# Editing a nanobody against D-ribose pyranase

The target, D-ribose pyranase from Oscillospiraceae: MLETGLINRPMSDLLVSLGHTDCIAIADAGLPLPVGVPVVDVSLKVNMPTMTDVLEEVLQYFLCERYLLAAELERANPSIYRQTTDLLQKSLGAPEREIINHEDLKRKLSSCKGIIRTGDFHAYSNVLLYAGSSSRFTRECT

The starting nanobody: QVQLQESGGGLVQPGGSLRLSCAASGTGYMMIAMGWYRQAPGKERELVASIGNLGKIKYAESVEGRFTISRDNVKNTLYLQMNSLKPEDTAMYYCRDLLRGSWGQGTQVTVSS

Predicted starting complex, target first:
């Protein structure tokens, strides 16, 4: 048995399904979730896993080109904000950061291909991730 | 549809070196989370080394310090530099996409005097 790689099957199926510019969200425990968007619930108990726990694992397998955070996150939980931006800054693809208010972030959830629900109880601990592509394979056309 | 193709295997003396390559093809595919595995006759396939997007690298204890995994994102190619080879490193070596579970066909490494 091979126990390396992303072992959560629904999460890996979600990531494999993504095309360029598709969006997923990693959501805290309290975020109201829209009807009709697939949810991969990985919560176990209070703060297990956190949003940043899940983000670190997802980023091993996922090329992100931009991401969205709520402005309220930095104000309410600056250490989580910094952990999140540090992880994404280390990521291949150098994703662009976008800050929006929390209400606008909630409105964008309905356009996500899937939402990963965590056990994170820190306020505003949500991130939207937009899938990048290897522009290297298509650059000869520009 | 990811297609993985290993190369660089062969016969080498103990203490010698080889560099394995794994080329990937497919529209829009980029190597992100990749691994090298090996399978000796009569044994189960085992992880040798892995590399992820955040630069996290893991090695099997038996090869640490002797093998180096690397990835060239421009060439979309995964490498395994194998130094100080021992007879027990003899195996079929495979590359794998750790998200998709796709395998290459394998390349044989034989270490013998």
């Amino acid at each position: 048995m091979l126990e390396t790689g992303l072992i959560n099957r629904p999460m890996s199926d979600l990531l494999v399904s993504l095309g360029h510019t598709d969006c997923i969200a990693i959501a805290d425990a309290g975020l109201p979730l829209p009807v009709g968007v697939p949810v991969v619930d990985v919560s176990l108990k209070v703060n297990m896993p956190t949003m940043t726990d899940v983000l670190e694992e997802v980023l091993q397998y996922f090329l992100c080109e931009r991401y969205l955070l709520a402005a309220e996150l930095e104000r309410a939980n600056p250490s989580i904000y910094r952990q999140t931006t540090d992880l994404l800054q280390k990521s291949l693809g150098a994703p662009e950061r976008e800050i929006i208010n929390h209400e606008d972030l909630k409105r964008k959830l309905s356009s996500c291909k899937g939402i990963i629900r965590t056990g994170d109880f820190h306020a505003y601990s949500n991130v939207l991730l937009y899938a990048g592509s290897s522009s290297r394979f298509t650059r000869e056309c520009t | 549809q990811v297609q993985l193709q290993e190369s660089g295997g062969g016969l080498v003396q103990p203490g010698g070196s080889l560099r394995l390559s794994c080329a990937a093809s497919g529209t829009g595919y980029m190597m992100i989370a990749m691994g090298w595995y090996r399978q000796a006759p009569g044994k189960e396939r085992e992880l040798v080394a892995s590399i992820g997007n955040l630069g996290k690298i893991k090695y099997a204890e038996s090869v640490e310090g002797r093998f180096t995994i690397s990835r060239d994102n421009v060439k979309n190619t995964l490498y395994l530099q194998m130094n100080s080879l021992k007879p027990e490193d003899t195996a079929m070596y495979y590359c794998r996409d750790l998200l998709r579970g796709s395998w290459g066909q394998g390349t044989q490494v034989t270490v013998s005097s």

Numbering runs sequentially along each chain, not by an antibody scheme. The binder's CDR1 lies against target Y61, L63 and L92, its CDR2 meets target residues around L59 and S91, and its CDR3 reaches the target helix bearing L15 and V16.

All structures and binding outcomes here are computed estimates, and none has been measured. Each candidate edits the parent sequence, the best binder so far, and only predicted gains carry forward.

## Y29N/R96I

Problem: What follows from a smaller, polar residue in CDR1 and one less charge in CDR3?

Solution: Predicted binding is about unchanged. N29 gains a backbone hydrogen bond to target S134, which Y29 only grazes, while I96 loses arginine's contact with target L2. These effects may cancel.

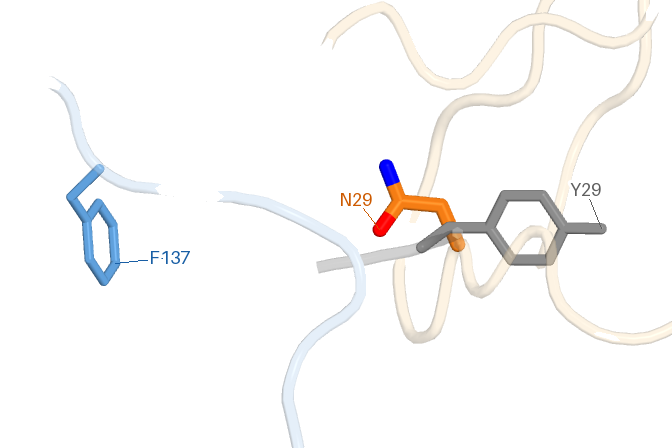
Y29N beside target F137, with the old side chain gray, the new one orange and the target blue. These views use one predicted model apiece and draw its polar contacts as dashes; the text goes by what most predictions agree on, which may be fewer bonds.

## I32L/A33N/G52R

Problem: How do leucine and asparagine in CDR1 fare alongside arginine in CDR2?

Solution: The predicted loss is large. In the parent sequence, I32 and A33 both rest against target Y61. Altering their shape and polarity may spoil that fit, but the candidate cannot be placed reliably.

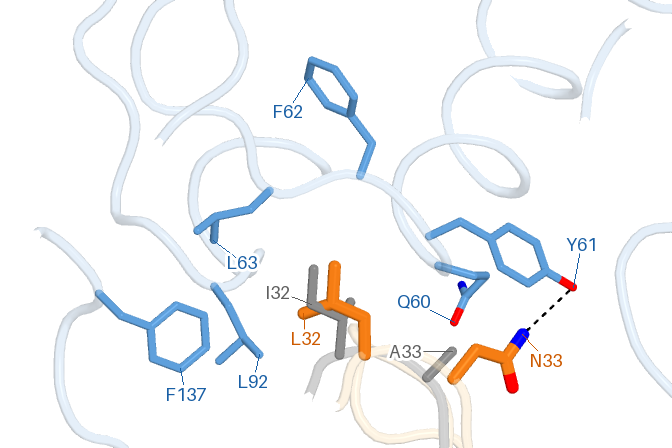
I32L/A33N near target Y61 and L63.

## M30Q/M31I/I32V

Problem: What happens when CDR1 trades away both methionines and shortens an isoleucine?

Solution: This is predicted to improve binding and becomes the parent sequence. Q30 keeps target L63 but loses L92 and S134, I31 newly brushes target L92, and V32 keeps only target Y61. Elsewhere, binder N53 and R100 pick up target S91 and V16, respectively. The loops may settle better, though no single edit can be credited.

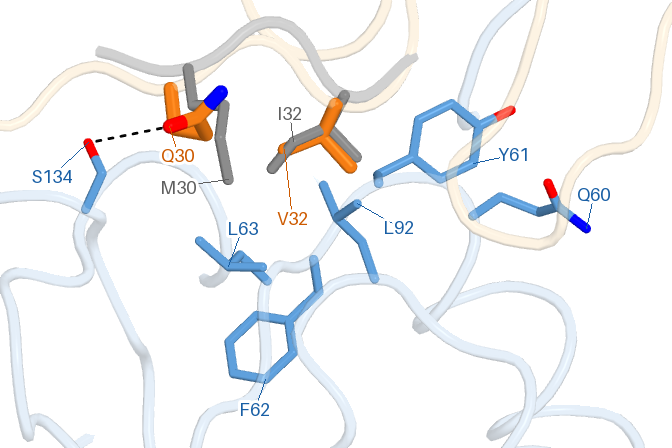
M30Q/I32V with target Y61, L63, L92 and S134.

## G28Y/N53Y/L54A

Problem: Does the site suit two new tyrosines and a trimmed CDR2 leucine?

Solution: The combination is computed to be strongly unfavorable, with no dependable binding geometry. In the parent sequence, N53 hydrogen-bonds to the backbone of target L59, F62 and L92. A bulky ring probably cannot replace that compact amide, and alanine offers less packing surface than leucine.

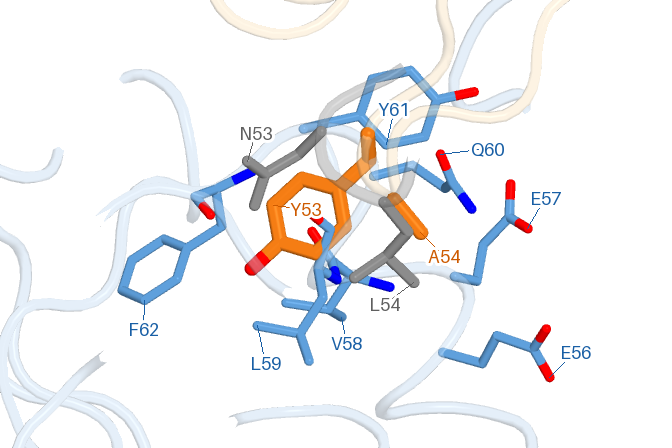
N53Y/L54A laid onto the parent sequence's pose, near target E56, L59 and Q60.

## T27E/L54I/L99F

Problem: What about an acid in CDR1, with isoleucine and phenylalanine for leucines in CDR2 and CDR3?

Solution: This candidate is less likely to bind, by the model. Position 27 makes no lasting contact either way, and I54 keeps leucine's partners. F99 retains target L15, V16 and Y61 but loses S12, and the binder shifts. Side-chain shape may matter beyond hydrophobicity.

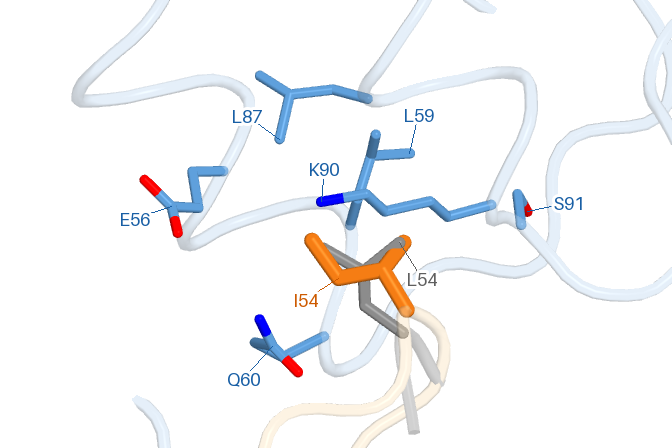
L54I among target E56, L59, Q60 and K90.

## L54S/K56T

Problem: How does CDR2 respond to two small hydroxyl side chains?

Solution: A large predicted loss results, and the binder's placement is uncertain. Binder K56 only skims target Q60, whereas L54 nestles among target E56, L59, Q60, K90 and S91. Losing that nonpolar bulk is a plausible cause.

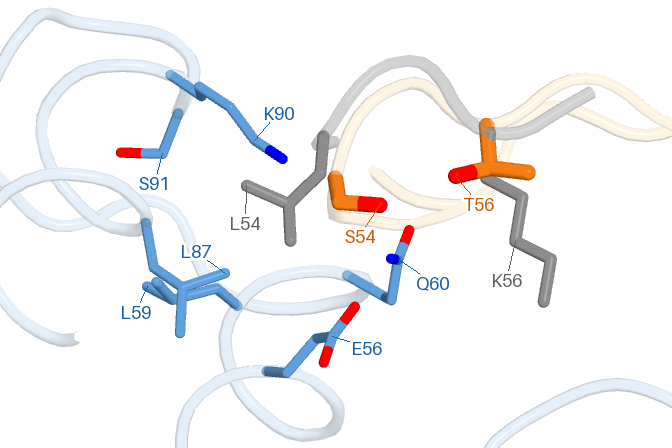
L54S/K56T superimposed on the parent sequence's pose, beside target E56, Q60 and K90.

## I31Y/L99Y

Problem: What do tyrosines do in place of aliphatic residues in CDR1 and CDR3?

Solution: They are predicted to impair binding severely, and no convincing complex emerges. In the parent sequence, I31 has little contact, while L99 fits against target S12, L15, V16 and Y61. That largely nonpolar patch may accommodate a rigid ring poorly.

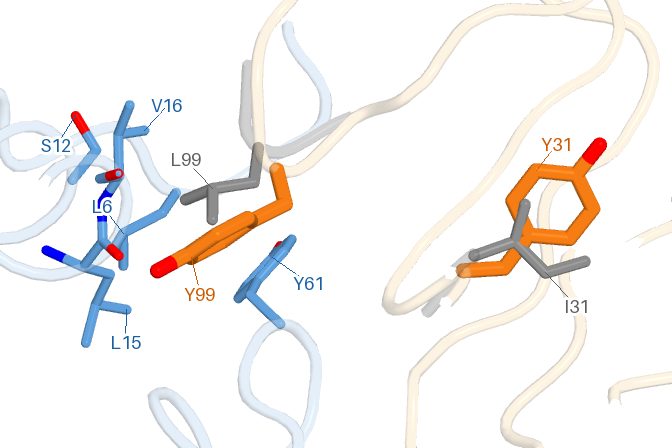
I31Y/L99Y laid onto the parent sequence's pose, with target L15, V16 and Y61.

## I31V/N53Y/L98K

Problem: Suppose CDR1 takes valine, CDR2 tyrosine and CDR3 lysine. What changes?

Solution: By the model, binding becomes far less likely, with no trustworthy arrangement to inspect. Binder I31 and L98 touch the target only lightly, so suspicion falls on losing the hydrogen bonds of N53, though the added charge could contribute.

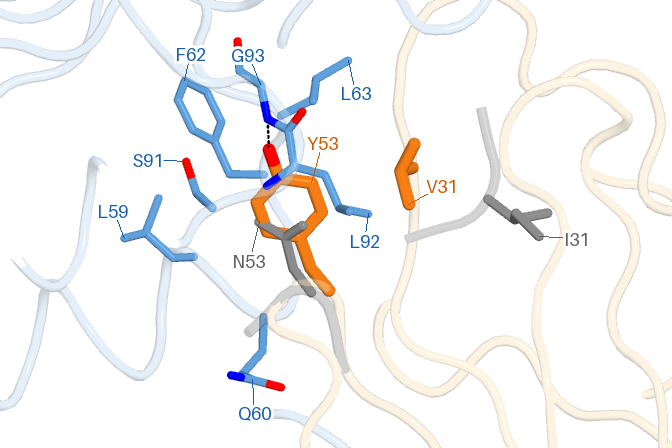
I31V/N53Y near target L59, F62 and L92.

## N53S/L99M

Problem: How does a shorter polar residue in CDR2 combine with a flexible methionine in CDR3?

Solution: The pair is computed to be very unfavorable. The S53 side chain still bonds to the backbone of target L59, but lacks asparagine's side-chain bonds to target F62 and L92. M99 keeps leucine's partners and adds target L6. Extra packing apparently cannot offset serine's shorter reach.

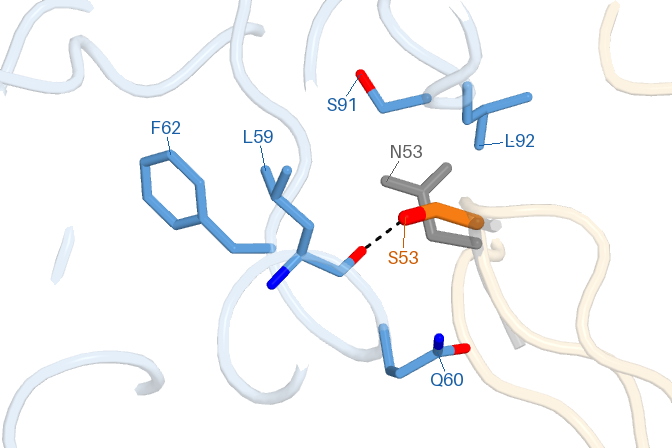
N53S beside target L59, F62 and L92.

## G52K/G101E

Problem: What if glycines in CDR2 and CDR3 become charged?

Solution: The predicted gain is large, and this becomes the parent sequence. Where G52 merely grazes target Q60, K52 lies along target T4, Q60 and Y61, hydrogen-bonding to Y61 and the T4 backbone. Lysine suits this spot by offering a long hydrocarbon stem and a donor at its tip. Position 101, previously without a stable partner, forms a salt bridge with target R9. Either edit, or both, could drive the gain.

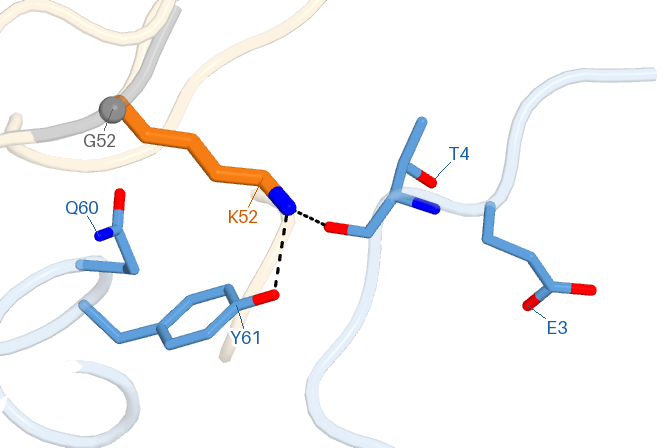
G52K with target T4, Q60 and Y61.

## A33Y/L98Y/L99T

Problem: Where does a tyrosine in CDR1 lead, with tyrosine and threonine in CDR3?

Solution: It leads to a steep predicted loss and an unresolved binding mode. In the parent sequence, A33 contacts target Y61, L98 meets target T4, and L99 covers the patch around target L15. The rings may crowd the interface while threonine underfills it.

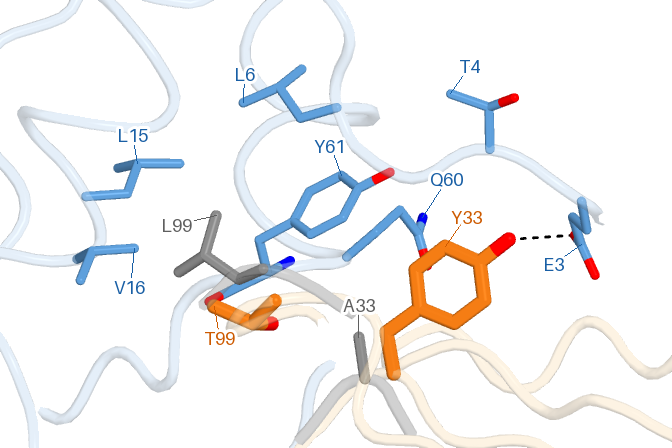
A33Y/L99T near target L15, V16 and Y61.

## G28R/N53R/L54E

Problem: How do new charges fare in CDR1 and CDR2?

Solution: They are predicted to impair binding greatly, leaving no reliable structure. In the parent sequence, G28 shares a backbone hydrogen bond with target S134. Arginines may disturb this and the N53 network, while glutamate would put an acid near target E56.

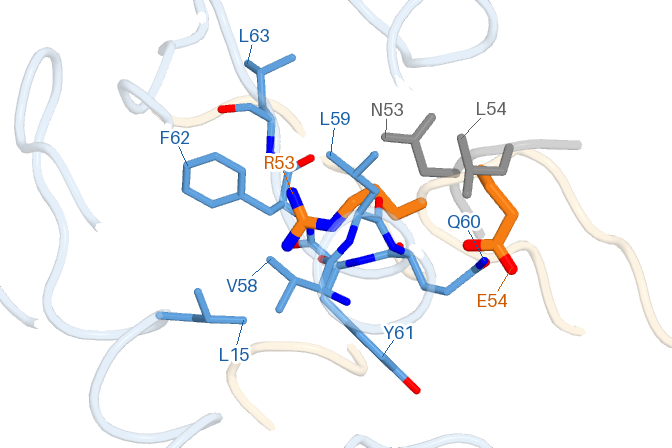
N53R/L54E overlaid on the parent sequence's pose, near target L59, Q60 and F62.

## N53S/L99T

Problem: What does serine in CDR2 do when paired with threonine in CDR3?

Solution: This candidate is much less likely to bind, by the model, and its contacts cannot be assigned. Shorter side chains plausibly weaken both the hydrogen bonding of N53 and the nonpolar packing of L99.

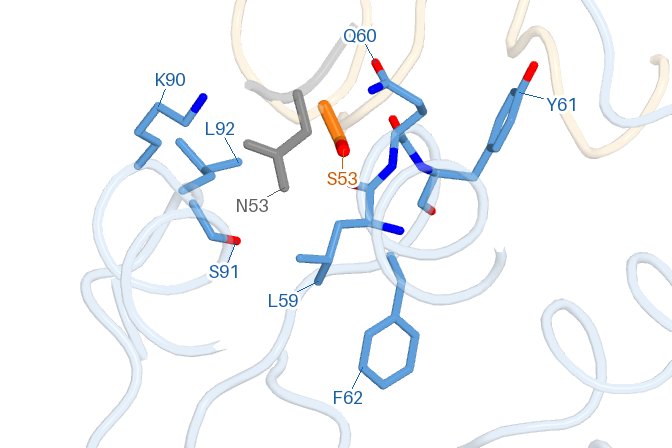
N53S laid onto the parent sequence's pose, beside target L59, F62 and L92.

## A33S/R100M

Problem: What comes of adding a hydroxyl in CDR1 and removing a charge in CDR3?

Solution: The edits are computed to be strongly unfavorable. Yet S33 still meets target Y61, and M100 still meets target V16. Contacts with target S134 and F137 disappear elsewhere, but the local contacts do not explain so large a loss.

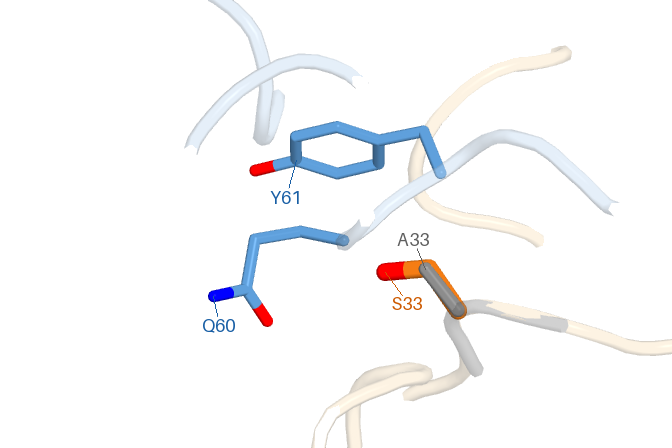
A33S beside target Q60 and Y61.

## I31V/N53R

Problem: How does a smaller CDR1 residue work with arginine in CDR2?

Solution: A large loss is predicted, without a credible docked structure. I31 only brushes target L92, so the likelier cause is that arginine is too long to reproduce the bonds of N53.

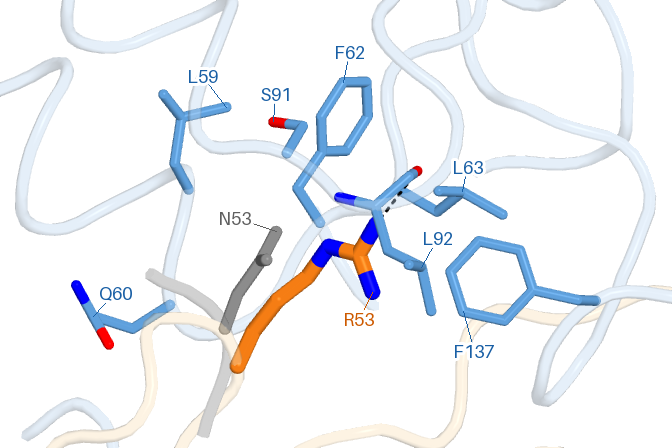
N53R with target L59, F62, S91 and L92.

## G28M/N53L

Problem: What happens with hydrophobic replacements in CDR1 and CDR2?

Solution: They are predicted to impair binding sharply, and the binder shifts. M28 loses glycine's bond to target S134 and grazes target H20. L53 still contacts target L59, Q60 and L92, but its side chain cannot hydrogen-bond, suggesting that similar size is not enough.

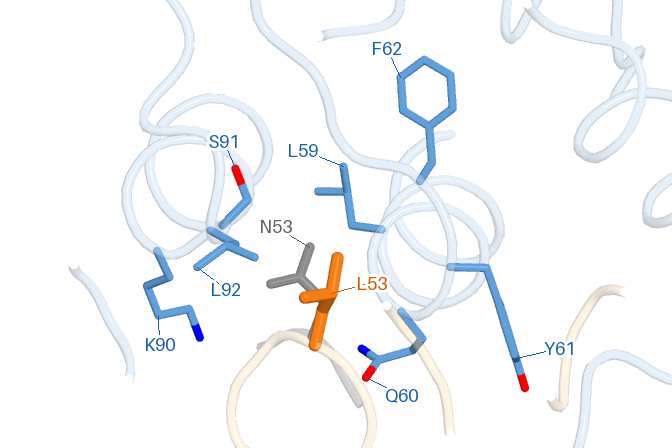
N53L among target L59, Q60 and L92.

## What this target wants

The best design carries M30Q/M31I/I32V and G52K/G101E, a large predicted gain over the start, with a confidently modelled interface: QVQLQESGGGLVQPGGSLRLSCAASGTGYQIVAMGWYRQAPGKERELVASIKNLGKIKYAESVEGRFTISRDNVKNTLYLQMNSLKPEDTAMYYCRDLLRESWGQGTQVTVSS

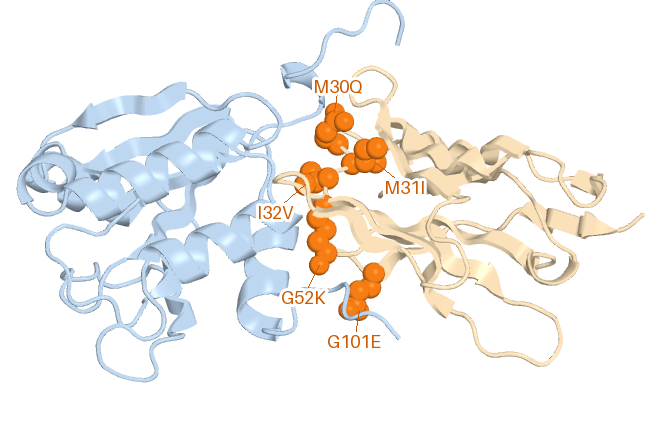
The final complex, with the target pale blue, the binder pale orange and the edited side chains as orange spheres.

The predictions favor a compact amide at binder position 53, bonding to the backbone of target L59, F62 and L92. They favor leucines at 54 and 99 against the target's helices, and small nonpolar V32 and A33 against target Y61. They also favor, as a pair, K52 reaching target T4 and Y61 and E101 meeting target R9.

The predictions argue against replacing binder N53, reshaping either leucine or making it polar, and enlarging G28 or A33. Every such candidate fares worse, although each carries several edits, so the share owed to any one position remains an inference.